The binder covers a patch of the cyclic-phosphate processing Receiver domain-containing protein where several helices meet their adjoining loops. This target surface mixes aromatic and aliphatic side chains with charged groups and exposed backbone.

Target sequence: MGIYKLFLDDIREVSTVYPSLSNDDFIIVRNFEDFKQVIIEKGLPSFISFDNDLGLNPDGTLAPDGYTATKWLVYESGLDLKELKFKVHSANPVAKKQIESLLNNYIQFLNKS

The starting design, a 75-residue minibinder: SKEARMRARAEKLLRERFPAARKIVAAEAMYIAKEMGLSGEAADAMVRKLFPILFKTYHKNIKKQIEFMVSTANQ

Here is the predicted structure of the unmutated complex.
Amino acid sequence: MGIYKLFLDDIREVSTVYPSLSNDDFIIVRNFEDFKQVIIEKGLPSFISFDNDLGLNPDGTLAPDGYTATKWLVYESGLDLKELKFKVHSANPVAKKQIESLLNNYIQFLNKS
Amino acid sequence: SKEARMRARAEKLLRERFPAARKIVAAEAMYIAKEMGLSGEAADAMVRKLFPILFKTYHKNIKKQIEFMVSTANQ
């Protein structure tokens, strides 16, 4: 587990979502590819804050969202998520529930094995 | 059978992940070497020592992720 925190949001700064925190405590990634790249290069962060809506690809189609990043972590990353702390800062209640449920269900699965 | 098809799909996904797995494990090994204050040949030697240990852990974690995926597909 790396000594850093990760903030996934296509537009916002950390202090916009967490007024008592500064960007200095976080690495900010603006899309799914950079999310994967940072984690591949630096290892799993101690904390992730997820947005869901990450805007558009350059061709104008929807960019992969925070739930897609969550699926990569849970199904493909090969990282030990047992001690991962996270929050979902998306205002979308459906997306928040999807991300939280997938991570919590997987972490509970790990605690049972 | 359904279980056999799921296992075959899981094995295919595992094979597809090997390039990414090597990158993740190599990055973790290099991070540890740097945190120990190593550079140059000393860092390279430490990475070579750590890689097989960390790769075994990564492989174990991938299997857990596949088991989780299979278990939720049966629900």

Every structure and every change in binding here comes from computation, not measurement. Each variant is built from and compared with the reference, meaning the best design so far.

## Phe18 to Val, Gln65 to Asn

Binder Phe18 makes no steady target contact. Binder Gln65 hydrogen-bonds to the backbone of target Leu73, Val74, Ser77 and Gly78, and lies against Val74, Tyr75 and Tyr106. Is predicted binding tighter or looser after both substitutions?

Looser. The variant has no reliable pose to inspect, though the shorter Asn may fall short of those backbone groups.

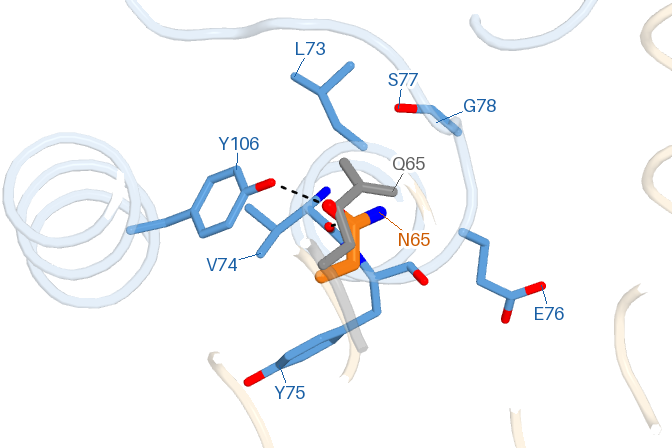
Gln65 to Asn, with the old side chain gray, the new one orange, and target residues, including Val74, Ser77 and Gly78, blue. These views use one predicted model apiece and draw its polar contacts as dashes; only those that persist from model to model count as bonds in the text.

## Ala27 to Lys, Asn61 to Asp

Binder Ala27 grazes target Ile40 and Glu41, while Asn61 hydrogen-bonds to the target's Gly78 backbone and rests along Gly78 to Asp80. Is this variant expected to bind more strongly or more weakly than the reference?

Much more weakly. Asp61 could repel target Asp80, but the new lysine may also contribute.

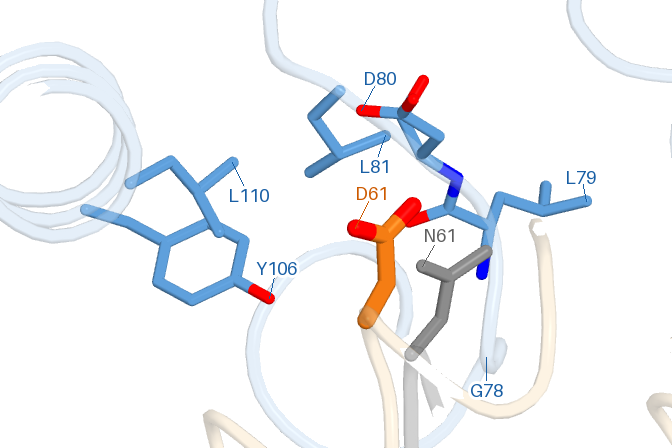
Asn61 to Asp, overlaid on the reference pose near target Gly78, Leu79 and Asp80.

## Arg17 to Tyr, Asn61 to Leu

Binder Arg17 hydrogen-bonds to the backbone of target Tyr75 and touches Glu76, while binder Asn61 holds the target's Gly78 loop. Would these substitutions make modelled binding better or worse?

Worse. Leucine's side chain cannot hydrogen-bond, and tyrosine removes a positive charge beside an acidic residue. Either could be responsible.

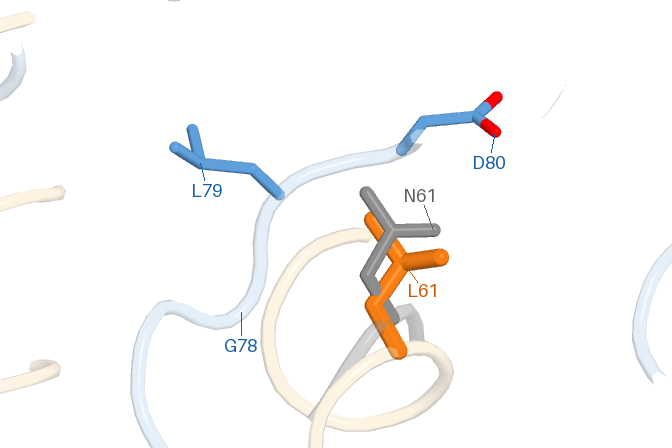
Asn61 to Leu beside target Gly78, Leu79 and Asp80.

## Phe68 to Asp, Ser71 to Val

Binder Phe68 nestles among target Val74, Tyr75, Leu102, Asn105, Tyr106 and Phe109, the last of which binder Ser71 just brushes. Is the predicted effect on binding a gain, a loss or neutral?

A large loss. Placing a charge in this mostly hydrophobic pocket is probably costly, although Val71's effect cannot be separated out.

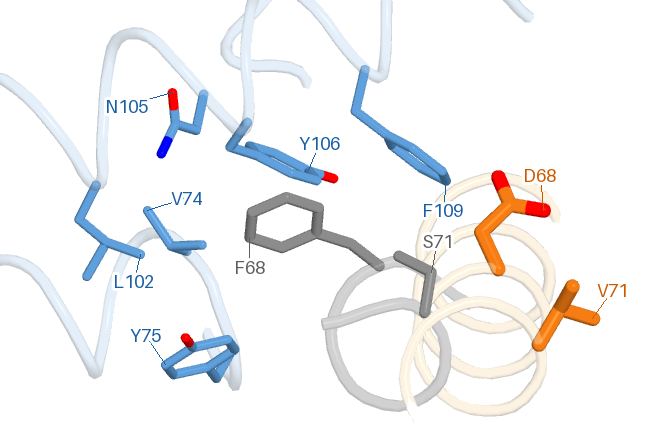
Phe68 to Asp and Ser71 to Val, overlaid on the reference pose near target Tyr75, Tyr106 and Phe109.

## Ile62 to Leu, Gln65 to Asn

Binder Ile62 sits against target Gly78, part of the backbone stretch that binder Gln65 grips. Does computed binding tighten or loosen?

It loosens. Shortening residue 65 is again a plausible cause, but no dependable pose shows what either new side chain does.

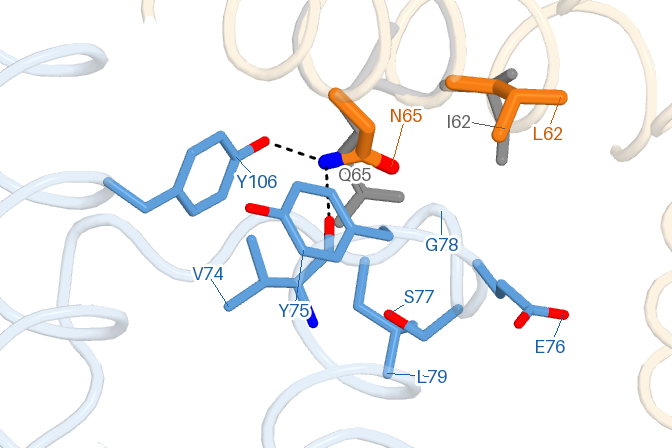
Gln65 to Asn and Ile62 to Leu beside target Val74 through Leu79.

## Gln65 to Asn

Now binder Gln65, with its hydrogen bonds to the target backbone, changes alone. Is the predicted result a stronger or weaker binder?

Far weaker. Asn keeps the amide but is one carbon shorter, so reach appears to matter. The contacts do not explain why the paired variants containing Asn65 suffer less.

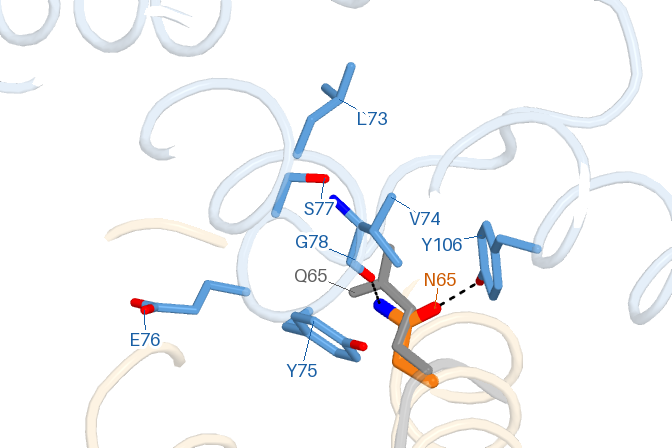
Gln65 to Asn beside target Leu73 through Gly78 and Tyr106.

## Tyr31 to Phe, Phe68 to His

Binder Tyr31 only skims target Ile3, whereas binder Phe68 fills the hydrophobic pocket. Should we expect better or worse binding?

Much worse. Histidine is aromatic, but its smaller, more polar ring may suit the pocket poorly. Losing the Tyr31 hydroxyl could also count.

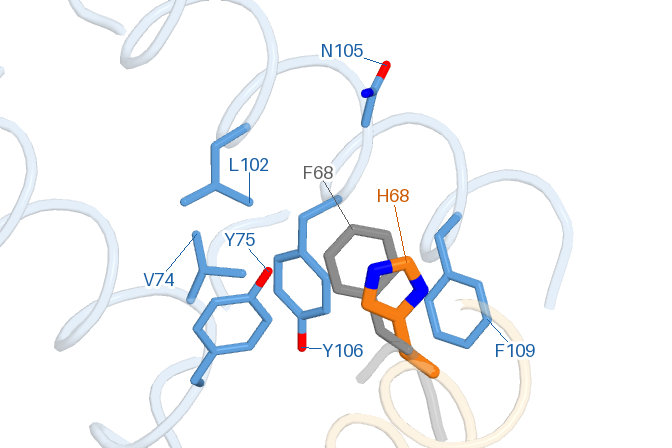
Phe68 to His, overlaid on the reference pose among target Tyr75, Leu102 and Phe109.

## Asn61 to His, Gln65 to Val

Both original binder residues hydrogen-bond to the backbone of target Gly78. Does replacing them give a computed gain, a loss or no change?

A loss. Valine's short side chain offers no hydrogen bonds, and histidine may fit the loop differently, so either substitution might explain it.

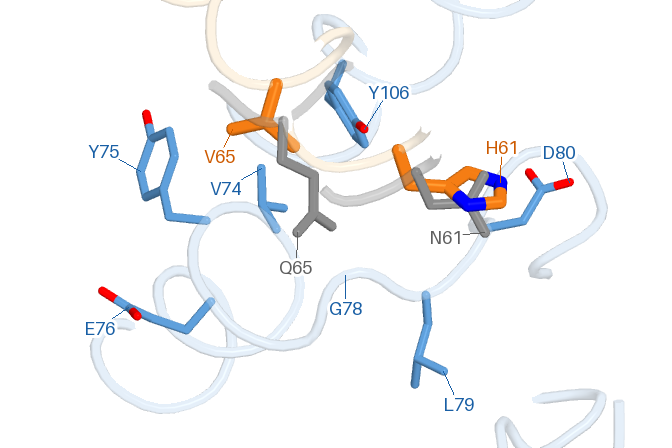
Gln65 to Val and Asn61 to His near target Val74, Gly78 and Asp80.

## Tyr58 to Phe, Phe68 to Met

Binder Tyr58 touches target Ser77 and Gly78 and hydrogen-bonds to the Ser77 backbone, while binder Phe68 occupies the pocket. Is modelled binding tighter or looser?

Far looser. The variant gives up both a hydroxyl near the loop and a ring in the pocket, and this pairing cannot tell their effects apart.

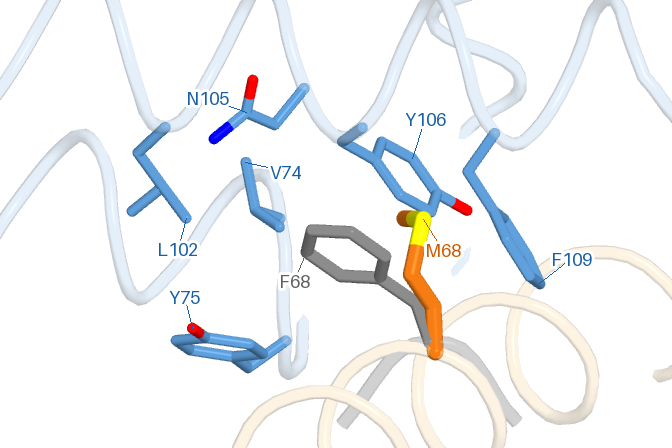
Phe68 to Met, overlaid on the reference pose among target Val74, Tyr106 and Phe109.

## Lys23 to Arg, Gln65 to Glu

Binder Lys23 has no lasting contact with the target, while Gln65 bonds to the target backbone where a helix ends. Is this variant predicted to be stronger or weaker than the reference?

Much weaker. Glutamate has glutamine's reach, but when charged it cannot donate hydrogen bonds and would likely repel backbone carbonyls. That makes it the likelier cause, though it is not tested alone.

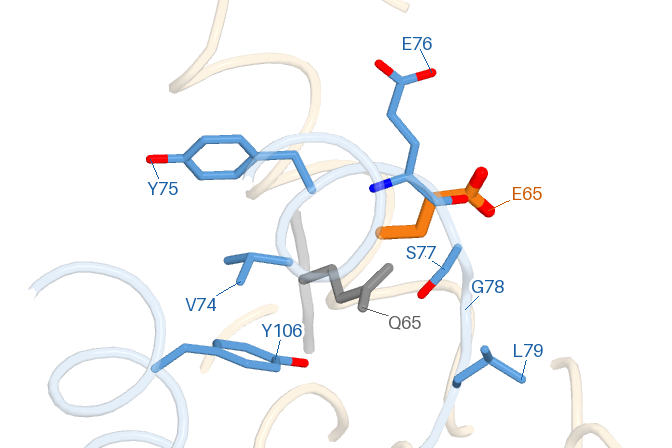
Gln65 to Glu, overlaid on the reference pose beside target Val74 through Leu79.

## Gln65 to Tyr

Besides making hydrogen bonds, binder Gln65 touches the target's aromatic Tyr75 and Tyr106. Would a ring here make predicted binding better or worse?

Far worse. Tyrosine is probably too bulky for this niche, and its hydroxyl is unlikely to reproduce the amide's bonding.

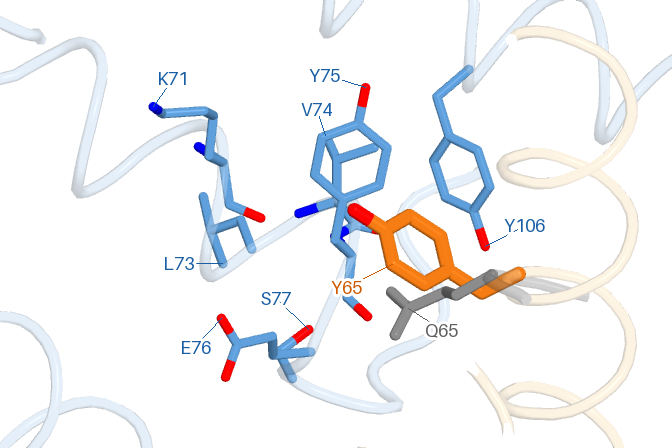
Gln65 to Tyr, overlaid on the reference pose near target Leu73 through Ser77 and Tyr106.

## Phe68 to Ile

Binder Phe68 contacts the target's Tyr75, Tyr106 and Phe109, among other pocket residues. Is a different hydrophobic side chain a gain, a loss or neutral in the prediction?

A large loss. Hydrophobicity alone seems insufficient, as short, branched isoleucine probably cannot cover the surface that a flat ring does.

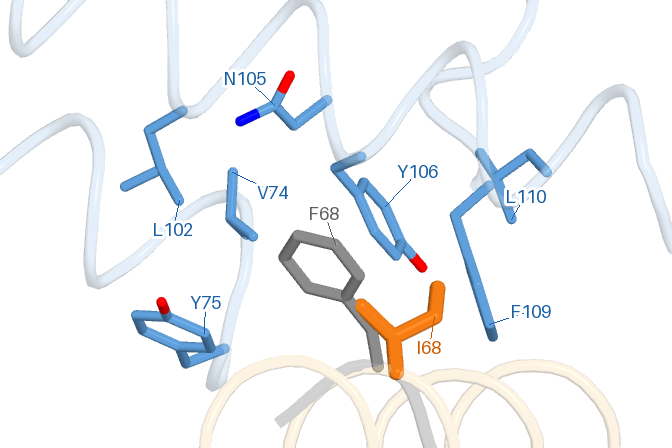
Phe68 to Ile, overlaid on the reference pose among target Tyr75, Leu102, Tyr106 and Phe109.

## Asn61 to Phe, Gln65 to Met

These substitutions replace the binder amides that meet the target backbone around Gly78. Is binding expected to be tighter or looser?

Much looser. Nonpolar side chains may cover backbone groups without satisfying their hydrogen bonds, though each position's share is unknown.

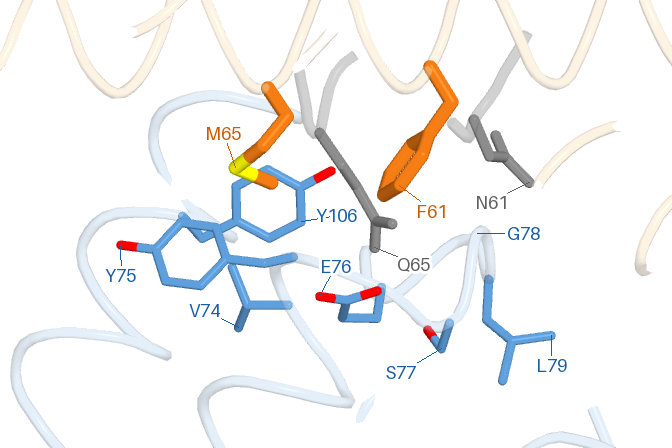
Gln65 to Met and Asn61 to Phe beside target Val74 through Leu79.

## Phe68 to Met

This time binder Phe68, which spans the target pocket from Val74 to Phe109, becomes methionine with Tyr58 left intact on the binder. Is computed binding stronger or weaker?

Far weaker, so this substitution alone could account for the earlier paired result. A flexible chain seems a poor substitute for the rigid ring. Like the variants before it, this one yields no trustworthy pose, and the starting design remains the reference.

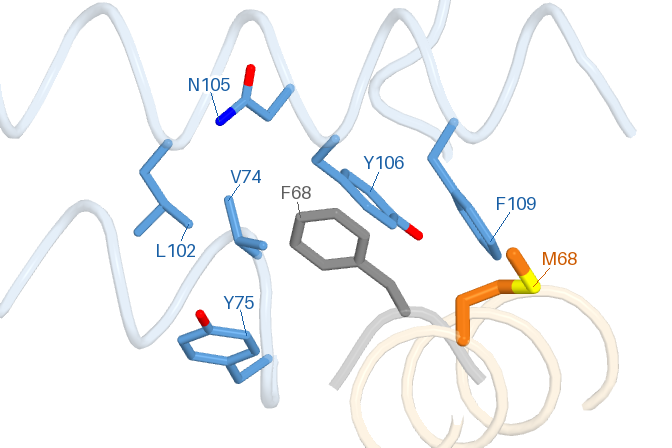
Phe68 to Met, overlaid on the reference pose near target Tyr75, Asn105 and Phe109.

## Glu28 to Arg

Glu28, on the binder's first helix, makes no consistent contact with the target. Would reversing its charge make predicted binding better or worse?

Far better. Arg28 hydrogen-bonds to the backbone of target Glu41 and lies against Glu41 and Lys42. Binder Tyr31 also gains a hydrogen bond to target Lys42. Arginine's length and donor groups likely extend the interface, and its charge may be more welcome beside Glu41. This variant becomes the reference.

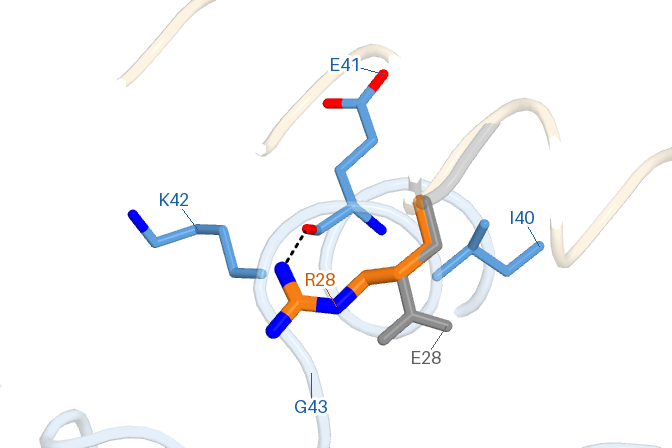
Glu28 to Arg near target Ile40 through Gly43, with the previous binder overlaid on the new pose.

## Ala21 to Leu, Met69 to Gln

With Arg28 in place, binder Ala21 has no steady target partner, and binder Met69 leans on target Tyr75. Is changing both a predicted gain, a loss or neutral?

A large gain, and both substitutions are kept. Leu21 lightly touches target Gly78, Gln69 stays against target Tyr75, and binder Tyr58 trades packing against target Ser77 for Leu79. Leucine may fill spare space and glutamine may suit a partly exposed edge, but these modest shifts do not explain the size of the gain or show which substitution supplies it.

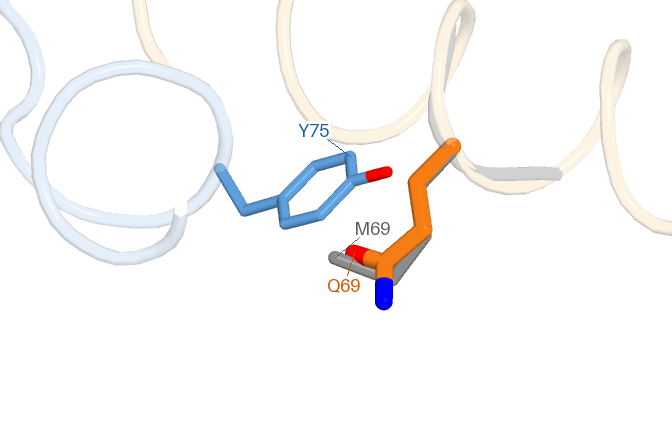
Met69 to Gln beside target Tyr75.

## What this target wants

The best design overall carries Ala21 to Leu, Glu28 to Arg and Met69 to Gln. It has a confidently modelled interface and is predicted to bind far better than the start.

Final sequence: SKEARMRARAEKLLRERFPALRKIVAARAMYIAKEMGLSGEAADAMVRKLFPILFKTYHKNIKKQIEFQVSTANQ

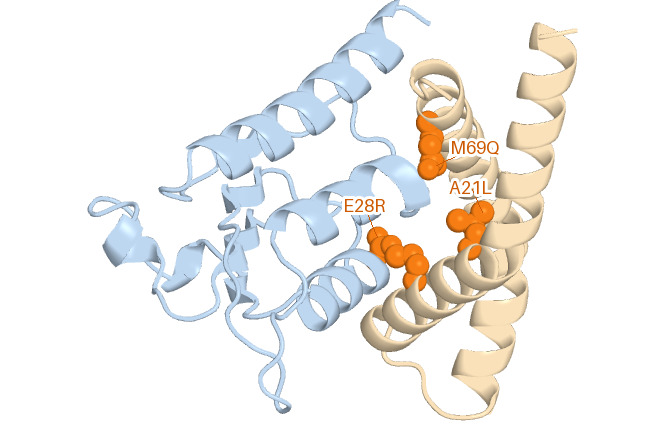
The final complex, with the target pale blue, the binder pale orange and side chains that differ from the start as orange spheres.

The predictions favor two anchors on the binder's second helix. Position 65 calls for glutamine, a neutral amide long enough to reach the target backbone from Leu73 to Gly78. Position 68 calls for phenylalanine, a broad nonpolar ring for the neighboring pocket. Binder Asn61 and Arg17 also hydrogen-bond to target backbone and look worth keeping, although neither is changed alone.

On the first helix, the predictions favor arginine at 28, a long, positive donor that reaches target Glu41 while binder Tyr31 engages target Lys42. Binder Leu21 and Gln69 are favored as a pair.

They argue against shortening the amide at binder position 65 or swapping it for a ring, and against aliphatic or flexible replacements at 68. Paired variants also caution against acidic or nonpolar side chains at 61 and 65, and polar ones at 68.